Antibody recognition of a DUF2007 domain-containing protein from Runella

The surface that the antibody Fv covered on this Runella DUF2007 domain-containing protein ran from the amino terminus, across part of a beta sheet, to the face of a helix. It mixed charged side chains with aliphatic and aromatic ones. All structures and outcomes described here were computed, and none rests on a binding measurement.

Target sequence: MEFIEIYSGTWIQCQMAKKLLESVKIKAILKDPNMGSSSTFCRPRGNIKLLVLDSDYESATNIVTKL

Starting heavy and light variable domains: VH: EVQLQQSGAELVRPGASVKLSCTASGFTFTDSSMHWVKQRPEQGLEWIGRIGISSGTIRYAPKFQDKATITADTSSNTAYLQLSSLTSEDTAVYYCTRGEPYYILRLDYWGQGTTLTVSS VL: DIQMTQTTSSLSASLGDRVTISCRASQDIGNRVNWYQQKPDGTVKLLIYYASQLQSGVPSRFSGSGSGTDYSLTISNLEQEDIATYFCQQARNLLFTFGGGTKVEIK

Backbone model:
């Protein structure tokens, strides 16, 4: 089983999508691609990634597409 | 610099098997997925399958389920595509390509391609 | 399987032209489309992902647009190095499928 990206957005957008997926028992993980880099950006960018297991990809995609 | 170096051209007879290789450099191999894509002039590009290097997860397109075997060797940063029971339909250029680290939905670096010719 | 159709197999344009390449999916793919460039020597590069996101290192004259089933790749100022075949690819599901390609030539 392998985690893959299904959605990218702001932290708030990804948290909302994550809660929706969890409400239907789909495990979801948030990742910040810039985690582990020394960044002092003054303006946050919407690049937070929402990941699910590859076996959940199609069902998760159907759910987040309705947002 | 990210590079995917593929093995050289192959000329093989029908019924044989062949194993193509793809050696990665310039990135953390275990953070990636490696994909294989077939290209024939009349058929365009066909996704064969992938291997998630760290997870060991392997997935195939249904058309290739009984034709292709995808493996990898983390000690040599090399992915492999084995094709069995070769026919003229297997004559093609085969690409290895990287699923971007953490995001397998886009294929961001491609090898140079390996030409396979199956001829009686 | 989701079919990806590029009805234009080749096109000719002049240097400096704006070129638009179309791609249609057999179902709504929710912007889950990527665009690739294959040079005559076989070199393949990712240009655009998620319908409109420019891949790092790709010139800004490339852009992507569309929604639902209809998507486009645009080259705003055609250059000699843009002579290539362009493929769309869907990632709406994990059985990736590609369009048939559109070859761009200089007339």
């Amino acid at each position: 089983m392998e985690f893959i990206e299904i959605y990218s957005g702001t932290w708030i957008q990804c948290q909302m999508a994550k809660k929706l997926l969890e409400s239907v028992k789909i495990k979801a993980i948030l990742k910040d691609p810039n985690m582990g880099s020394s960044s002092t950006f003054c303006r946050p960018r919407g690049n937070i990634k929402l990941l699910v297991l590859d076996s959940d990809y199609e069902s998760a995609t159907n759910i987040v597409t309705k947002l | 610099e990210v590079q995917l170096q593929q093995s050289g051209a192959e000329l093989v007879r029908p019924g044989a098997s062949v194993k193509l290789s793809c050696t990665a450099s310039g990135f953390t191999f275990t953070d990636s997925s490696m994909h294989w894509v077939k290209q024939r002039p009349e058929q365009g590009l066909e996704w064969i399958g992938r291997i998630g290097i760290s997870s060991g997860t392997i997935r195939y397109a249904p058309k290739f389920q009984d034709k292709a075997t995808i493996t990898a060797d983390t000690s040599s940063n090399t992915a492999y595509l084995q094709l069995s029971s070769l026919t003229s339909e297997d004559t093609a250029v085969y690409y290895c390509t990287r699923g971007e680290p953490y995001y397998i939905l886009r294929l961001d670096y491609w090898g140079q391609g390996t030409t396979l010719t199956v001829s009686s | 399987d989701i079919q990806m159709t590029q009805t234009t197999s080749s096109l000719s344009a002049s240097l400096g032209d704006r070129v638009t390449i179309s791609c249609r999916a057999s179902q709504d793919i929710g912007n889950r489309v990527n665009w690739y460039q294959q040079k005559p020597d076989g070199t393949v590069k990712l240009l655009i992902y998620y319908a409109s996101q420019l891949q790092s290192g790709v010139p800004s004259r490339f852009s992507g647009s569309g929604s639902g089933t209809d998507y486009s790749l645009t080259i705003s100022n055609l250059e000699q190095e843009d002579i290539a075949t362009y493929f769309c690819q869907q990632a709406r599901n994990l059985l990736f499928t590609f369009g048939g390609g559109t070859k761009v030539e200089i007339k």

Residues are numbered sequentially along each chain, and those not marked heavy or light belong to the target. At the outset, the heavy chain held the terminus, the sheet and the helical residues Asp54 and Tyr57, while the light chain lay mainly along the helix. Each step was compared with the parent sequence, the best design up to that point.

The first step, heavy R50N in CDR-H2, ranked far worse. Heavy Arg50 had formed salt bridges with Glu2 and Asp54, and without it no reliable binding arrangement emerged. Asparagine is short and neutral, and probably could neither reach these carboxylates nor offset their charge.

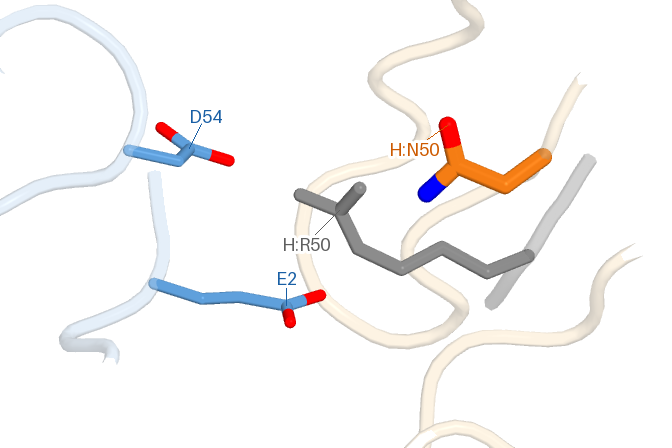
Heavy R50N near Glu2 and Asp54, with the old side chain in gray, the new one in orange and target residues in blue. Dashes in these pictures mark polar contacts in a single prediction; a bond that most other predictions lack is treated as absent in the text.

Heavy Y102I with heavy L105N, both in CDR-H3, also made predicted binding much weaker. Heavy Tyr102 had only grazed Glu5, Lys31 and Leu51, whereas heavy Leu105 had rested against Tyr57. The variant could not be placed with confidence. A polar amide may have been a poor partner for the ring of Tyr57, but the two mutations were not separated.

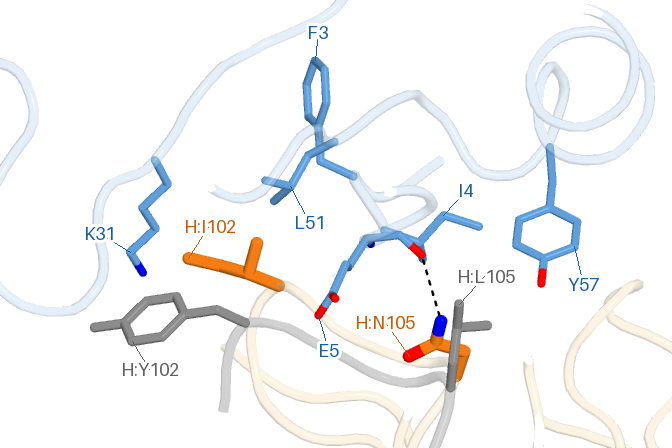
Heavy Y102I and L105N with Ile4, Glu5, Lys31, Leu51 and Tyr57.

The third step combined heavy R59Y and light R32K, and ranked far below the parent sequence. Heavy Arg59 had paired with Asp54. Light Arg32, in CDR-L1, had hydrogen-bonded to Tyr57 and the Ile6 backbone while lying against Thr61. No dependable complex was predicted. Tyrosine lacks the charge, and lysine lacks arginine's flat array of hydrogen-bond donors, so either loss could have mattered.

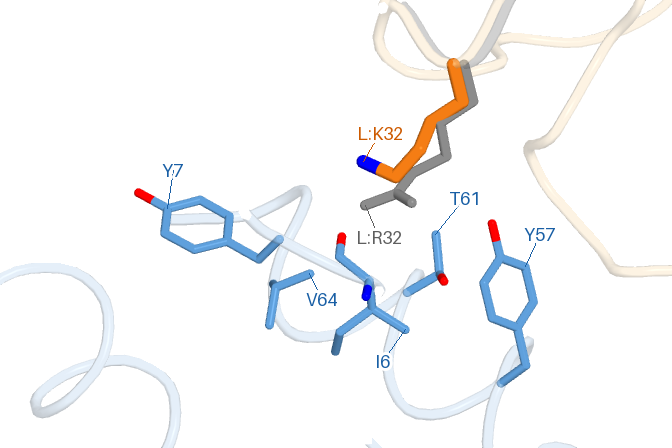
Light R32K, laid onto the earlier design's pose, near Ile6, Tyr57 and Thr61.

Light A91F, in CDR-L3, ranked better and became the parent sequence. Both old and new residues hydrogen-bonded to Tyr57 through their backbone, so the contacts did not explain the gain. The ring may have supported the loop from within the antibody.

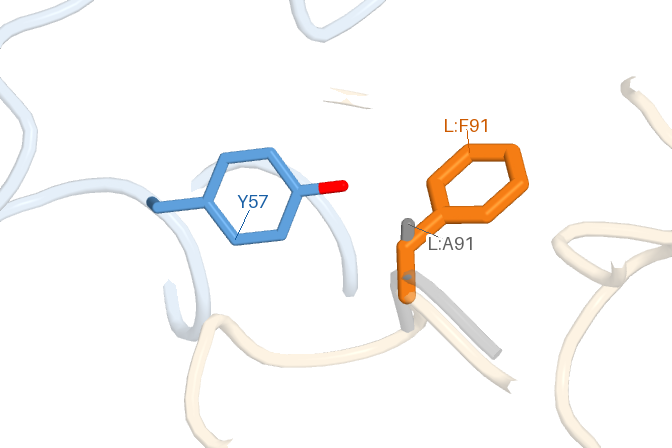
Light A91F beside Tyr57.

With heavy T57F and light F91Y, predicted binding was far weaker. Heavy Thr57 had touched Glu2 and hydrogen-bonded to the Met1 backbone, and light Phe91 had bonded to Tyr57. The variant found no convincing position on the target. Bulk beside the terminus or an ill-placed hydroxyl in the light chain could have been responsible.

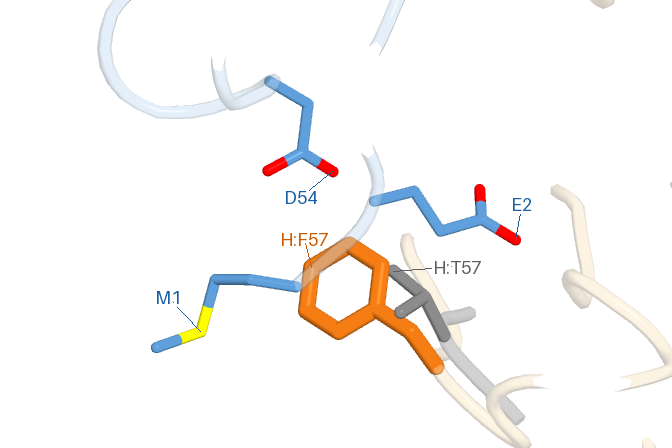
Heavy T57F near Met1, Glu2 and Asp54.

The sixth step, light N93T with light F96I, gave stronger predicted binding, and both mutations were kept. Light Thr93 lay against Glu58 as the asparagine had, and light residue 96 had no lasting target contact in either form. The backbone of light Leu94, however, gained a hydrogen bond to Glu58. One or both mutations may have settled CDR-L3 against the helix.

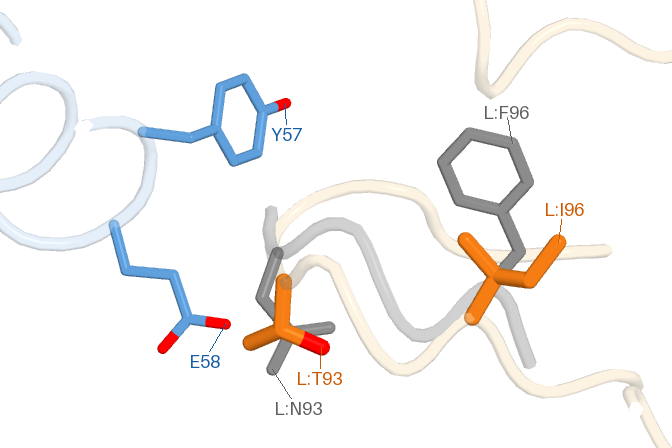
Light N93T and F96I with Tyr57 and Glu58.

Heavy I104P ranked far worse. Proline still touched Ile4, as isoleucine had, and heavy Ser55 gained contact with Glu2, so no lost interaction accounted for the result. Proline restricts the backbone and removes its amide hydrogen, which may have strained CDR-H3.

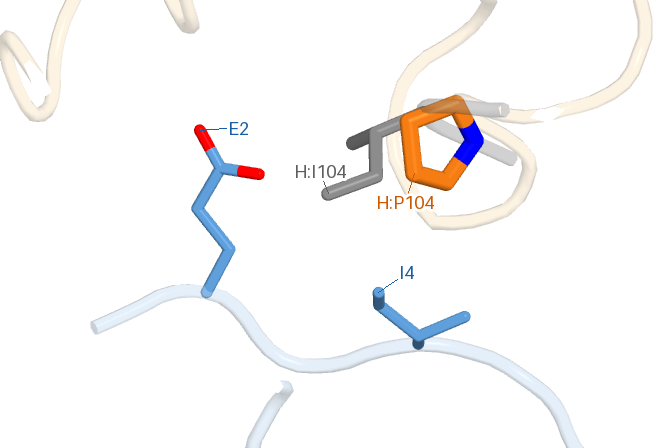
Heavy I104P near Glu2 and Ile4.

Light G30L and light V33L, in CDR-L1, together ranked better and entered the parent sequence. Light Leu30 reached Thr65, where glycine had offered no side chain, while light residue 33 remained without steady target contact. New hydrogen bonds also joined light Tyr50 to Glu5 and light Arg92 to the Glu58 backbone. Wider nonpolar coverage of the helix was a plausible benefit, although neither mutation was tested alone.

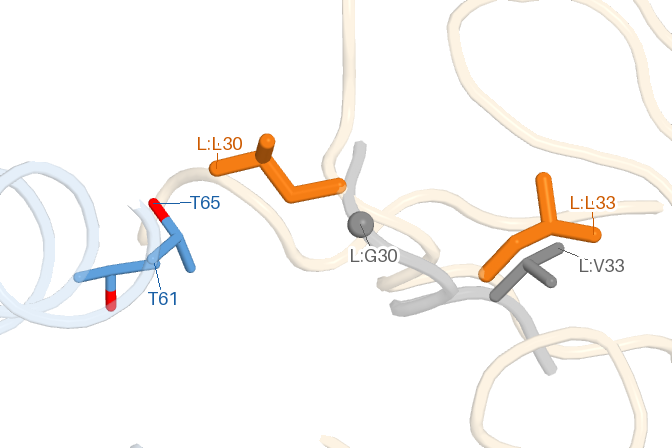
Light G30L and V33L with Thr61 and Thr65.

In the ninth step, heavy T57V left predicted binding much weaker. Valine resembles threonine in shape and still lay against Met1 and Glu2, but it had no hydroxyl, and the bond to the Met1 backbone disappeared. Heavy Ile104 also lost contact with Glu2. In this setting, those losses apparently outweighed new hydrogen bonds from heavy Ser55 to Glu2 and heavy Tyr102 to Lys31.

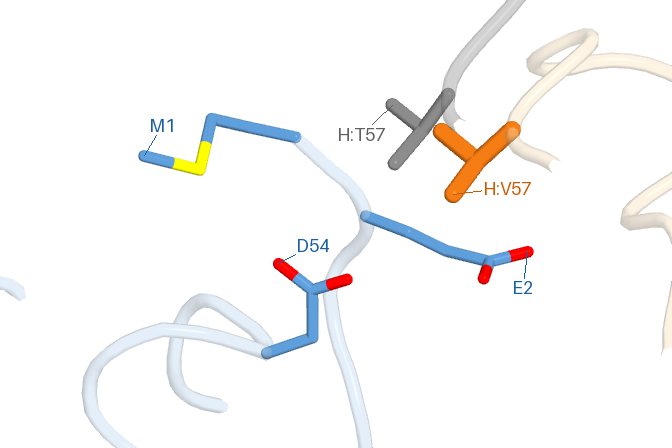
Heavy T57V beside Met1, Glu2 and Asp54.

Pairing heavy T57V with light S52N likewise ranked far worse than the parent sequence. The Met1 hydrogen bond and the contact of heavy Ile104 with Glu2 were again lost, and heavy Tyr102 again bonded to Lys31. Light residue 52, in CDR-L2, did not engage the target as serine or asparagine and brought no evident compensation.

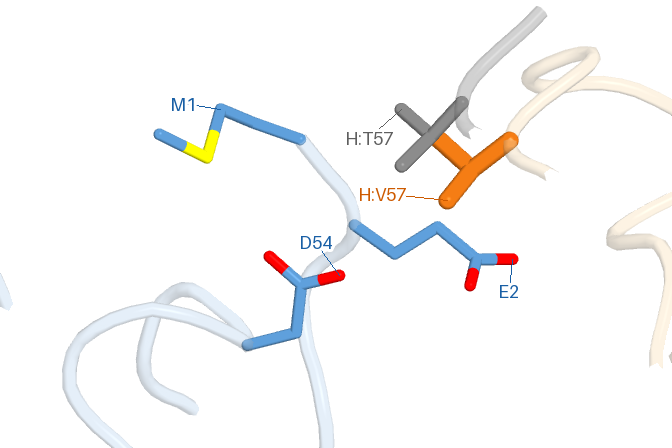
Heavy T57V, from the variant with light S52N, near Met1, Glu2 and Asp54.

Heavy I58L with light A51T left the ranking essentially unchanged, and the pair was not kept. Neither position held a steady target contact before or after. Heavy Ile104 lost Glu2 and light Tyr50 lost its bond to Glu5, which suggested that neither interaction was indispensable.

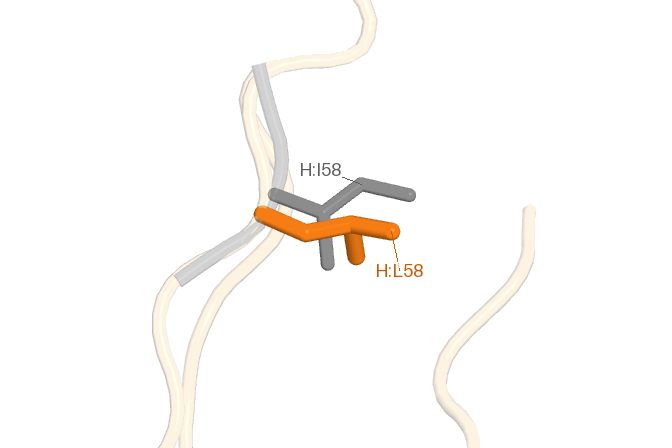
Heavy I58L, with no target residue close enough to be drawn.

The twelfth step applied heavy I104P to the current parent sequence, and it ranked far worse. Isoleucine now touched both Glu2 and Ile4, while proline retained only Ile4. Since the Glu2 contact had just been lost at little cost, an unfavorable loop geometry seemed the likelier cause.

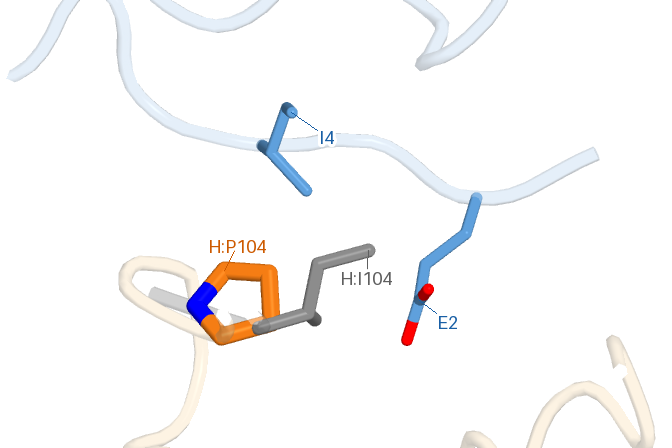
Heavy I104P alongside Glu2 and Ile4.

Predicted binding was weaker with light Y50R, in CDR-L2. The tyrosine's hydrogen bond to Glu5 gave way to a salt bridge. An exposed ion pair must repay the cost of shedding water and immobilizing a flexible side chain, and this one may not have done so.

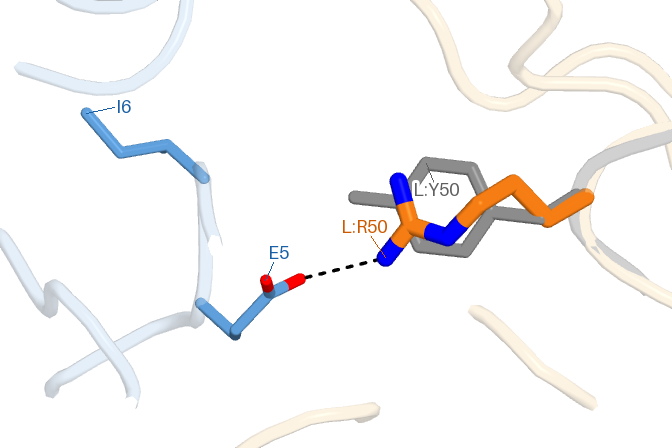
Light Y50R near Glu5 and Ile6.

Heavy T57V with heavy Y103T ranked better and became the parent sequence. Heavy Tyr103 had lain against Glu5 and Lys49, whereas the smaller threonine hydrogen-bonded to both. Salt bridges appeared between heavy Glu100 and Lys49 and between heavy Arg106 and Glu5, and heavy Ser55 bonded to Glu2. The design gave up the Met1 hydrogen bond, the pairing of heavy Arg50 with Asp54 and the bond from light Leu94 to Glu58. Because heavy T57V alone had ranked far worse on the same parent, heavy Y103T made the difference, perhaps by leaving room for the loop's charges to meet their partners. Whether the valine helped in this setting remained unknown.

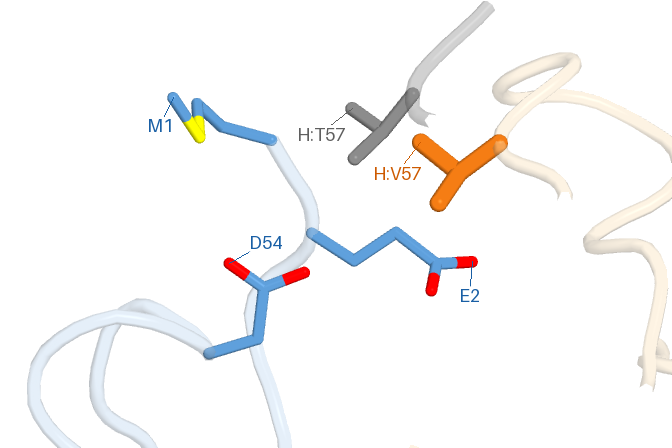
Heavy T57V, from the variant with heavy Y103T, near Met1, Glu2 and Asp54.

On this parent sequence, light Y50R ranked far worse. The tyrosine had both hydrogen-bonded to Glu5 and lain against it. Arginine substituted a salt bridge, and heavy Leu105 lost contact with Ile4. With Glu5 already paired to heavy Arg106, another positive charge probably added less than the ring had provided.

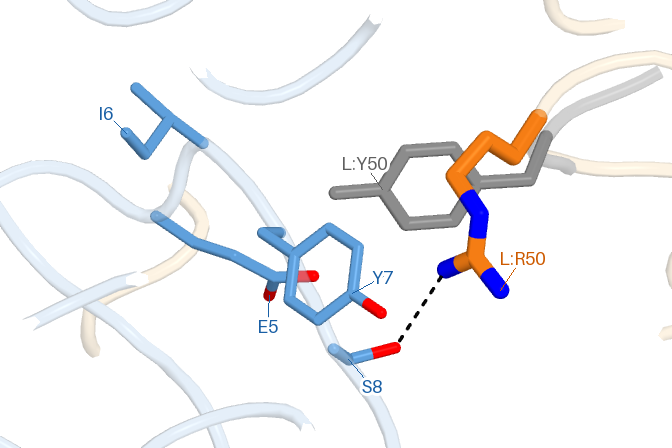
Light Y50R with Glu5, Ile6, Tyr7 and Ser8.

The best design overall came from the fourteenth step. It carried heavy T57V and Y103T with light G30L, V33L, A91F, N93T and F96I, ranked far better than the start, and had a confidently predicted interface.

Final sequences: VH: EVQLQQSGAELVRPGASVKLSCTASGFTFTDSSMHWVKQRPEQGLEWIGRIGISSGVIRYAPKFQDKATITADTSSNTAYLQLSSLTSEDTAVYYCTRGEPYTILRLDYWGQGTTLTVSS VL: DIQMTQTTSSLSASLGDRVTISCRASQDILNRLNWYQQKPDGTVKLLIYYASQLQSGVPSRFSGSGSGTDYSLTISNLEQEDIATYFCQQFRTLLITFGGGTKVEIK

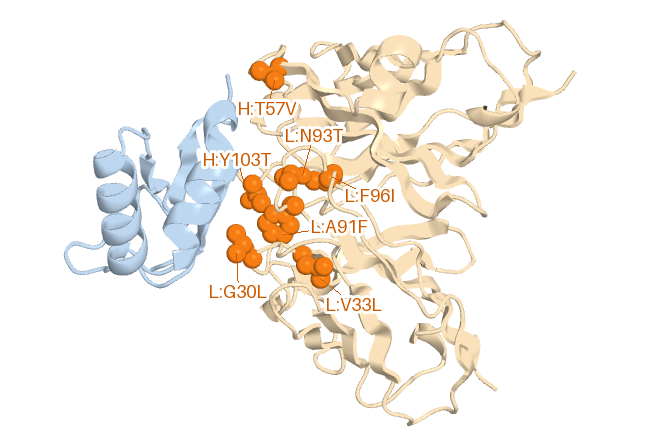
The final complex, with the target in pale blue, the antibody in pale orange and side chains that differ from the start as orange spheres.

The predictions favored a binder that met the target's acids with arginine, at heavy 50 for Glu2, heavy 59 for Asp54 and heavy 106 for Glu5. On the sheet, they favored a small hydroxyl side chain at heavy 103, linking Glu5 and Lys49, with heavy Glu100 opposite the lysine and tyrosine at light 50. Heavy Tyr102 covered Lys31 and Leu51, while aliphatic heavy Ile104 and Leu105 and light Leu94 covered the patch formed by Ile4 and Tyr57. Along the helix, the preferred design placed light Leu30 on Thr65 and light Arg32 and Arg92 against Thr61, with light Phe91 bonded to Tyr57 and light Thr93 beside Glu58. Several of these preferences rested on paired mutations or on modelled contacts alone.

The predictions disfavored asparagine at heavy 50, proline at heavy 104, arginine at light 50, and loss of the heavy 57 hydroxyl unless threonine occupied heavy 103. An added salt bridge did not assure stronger predicted binding, and a mutation that was costly alone could still belong to a better-ranked combination.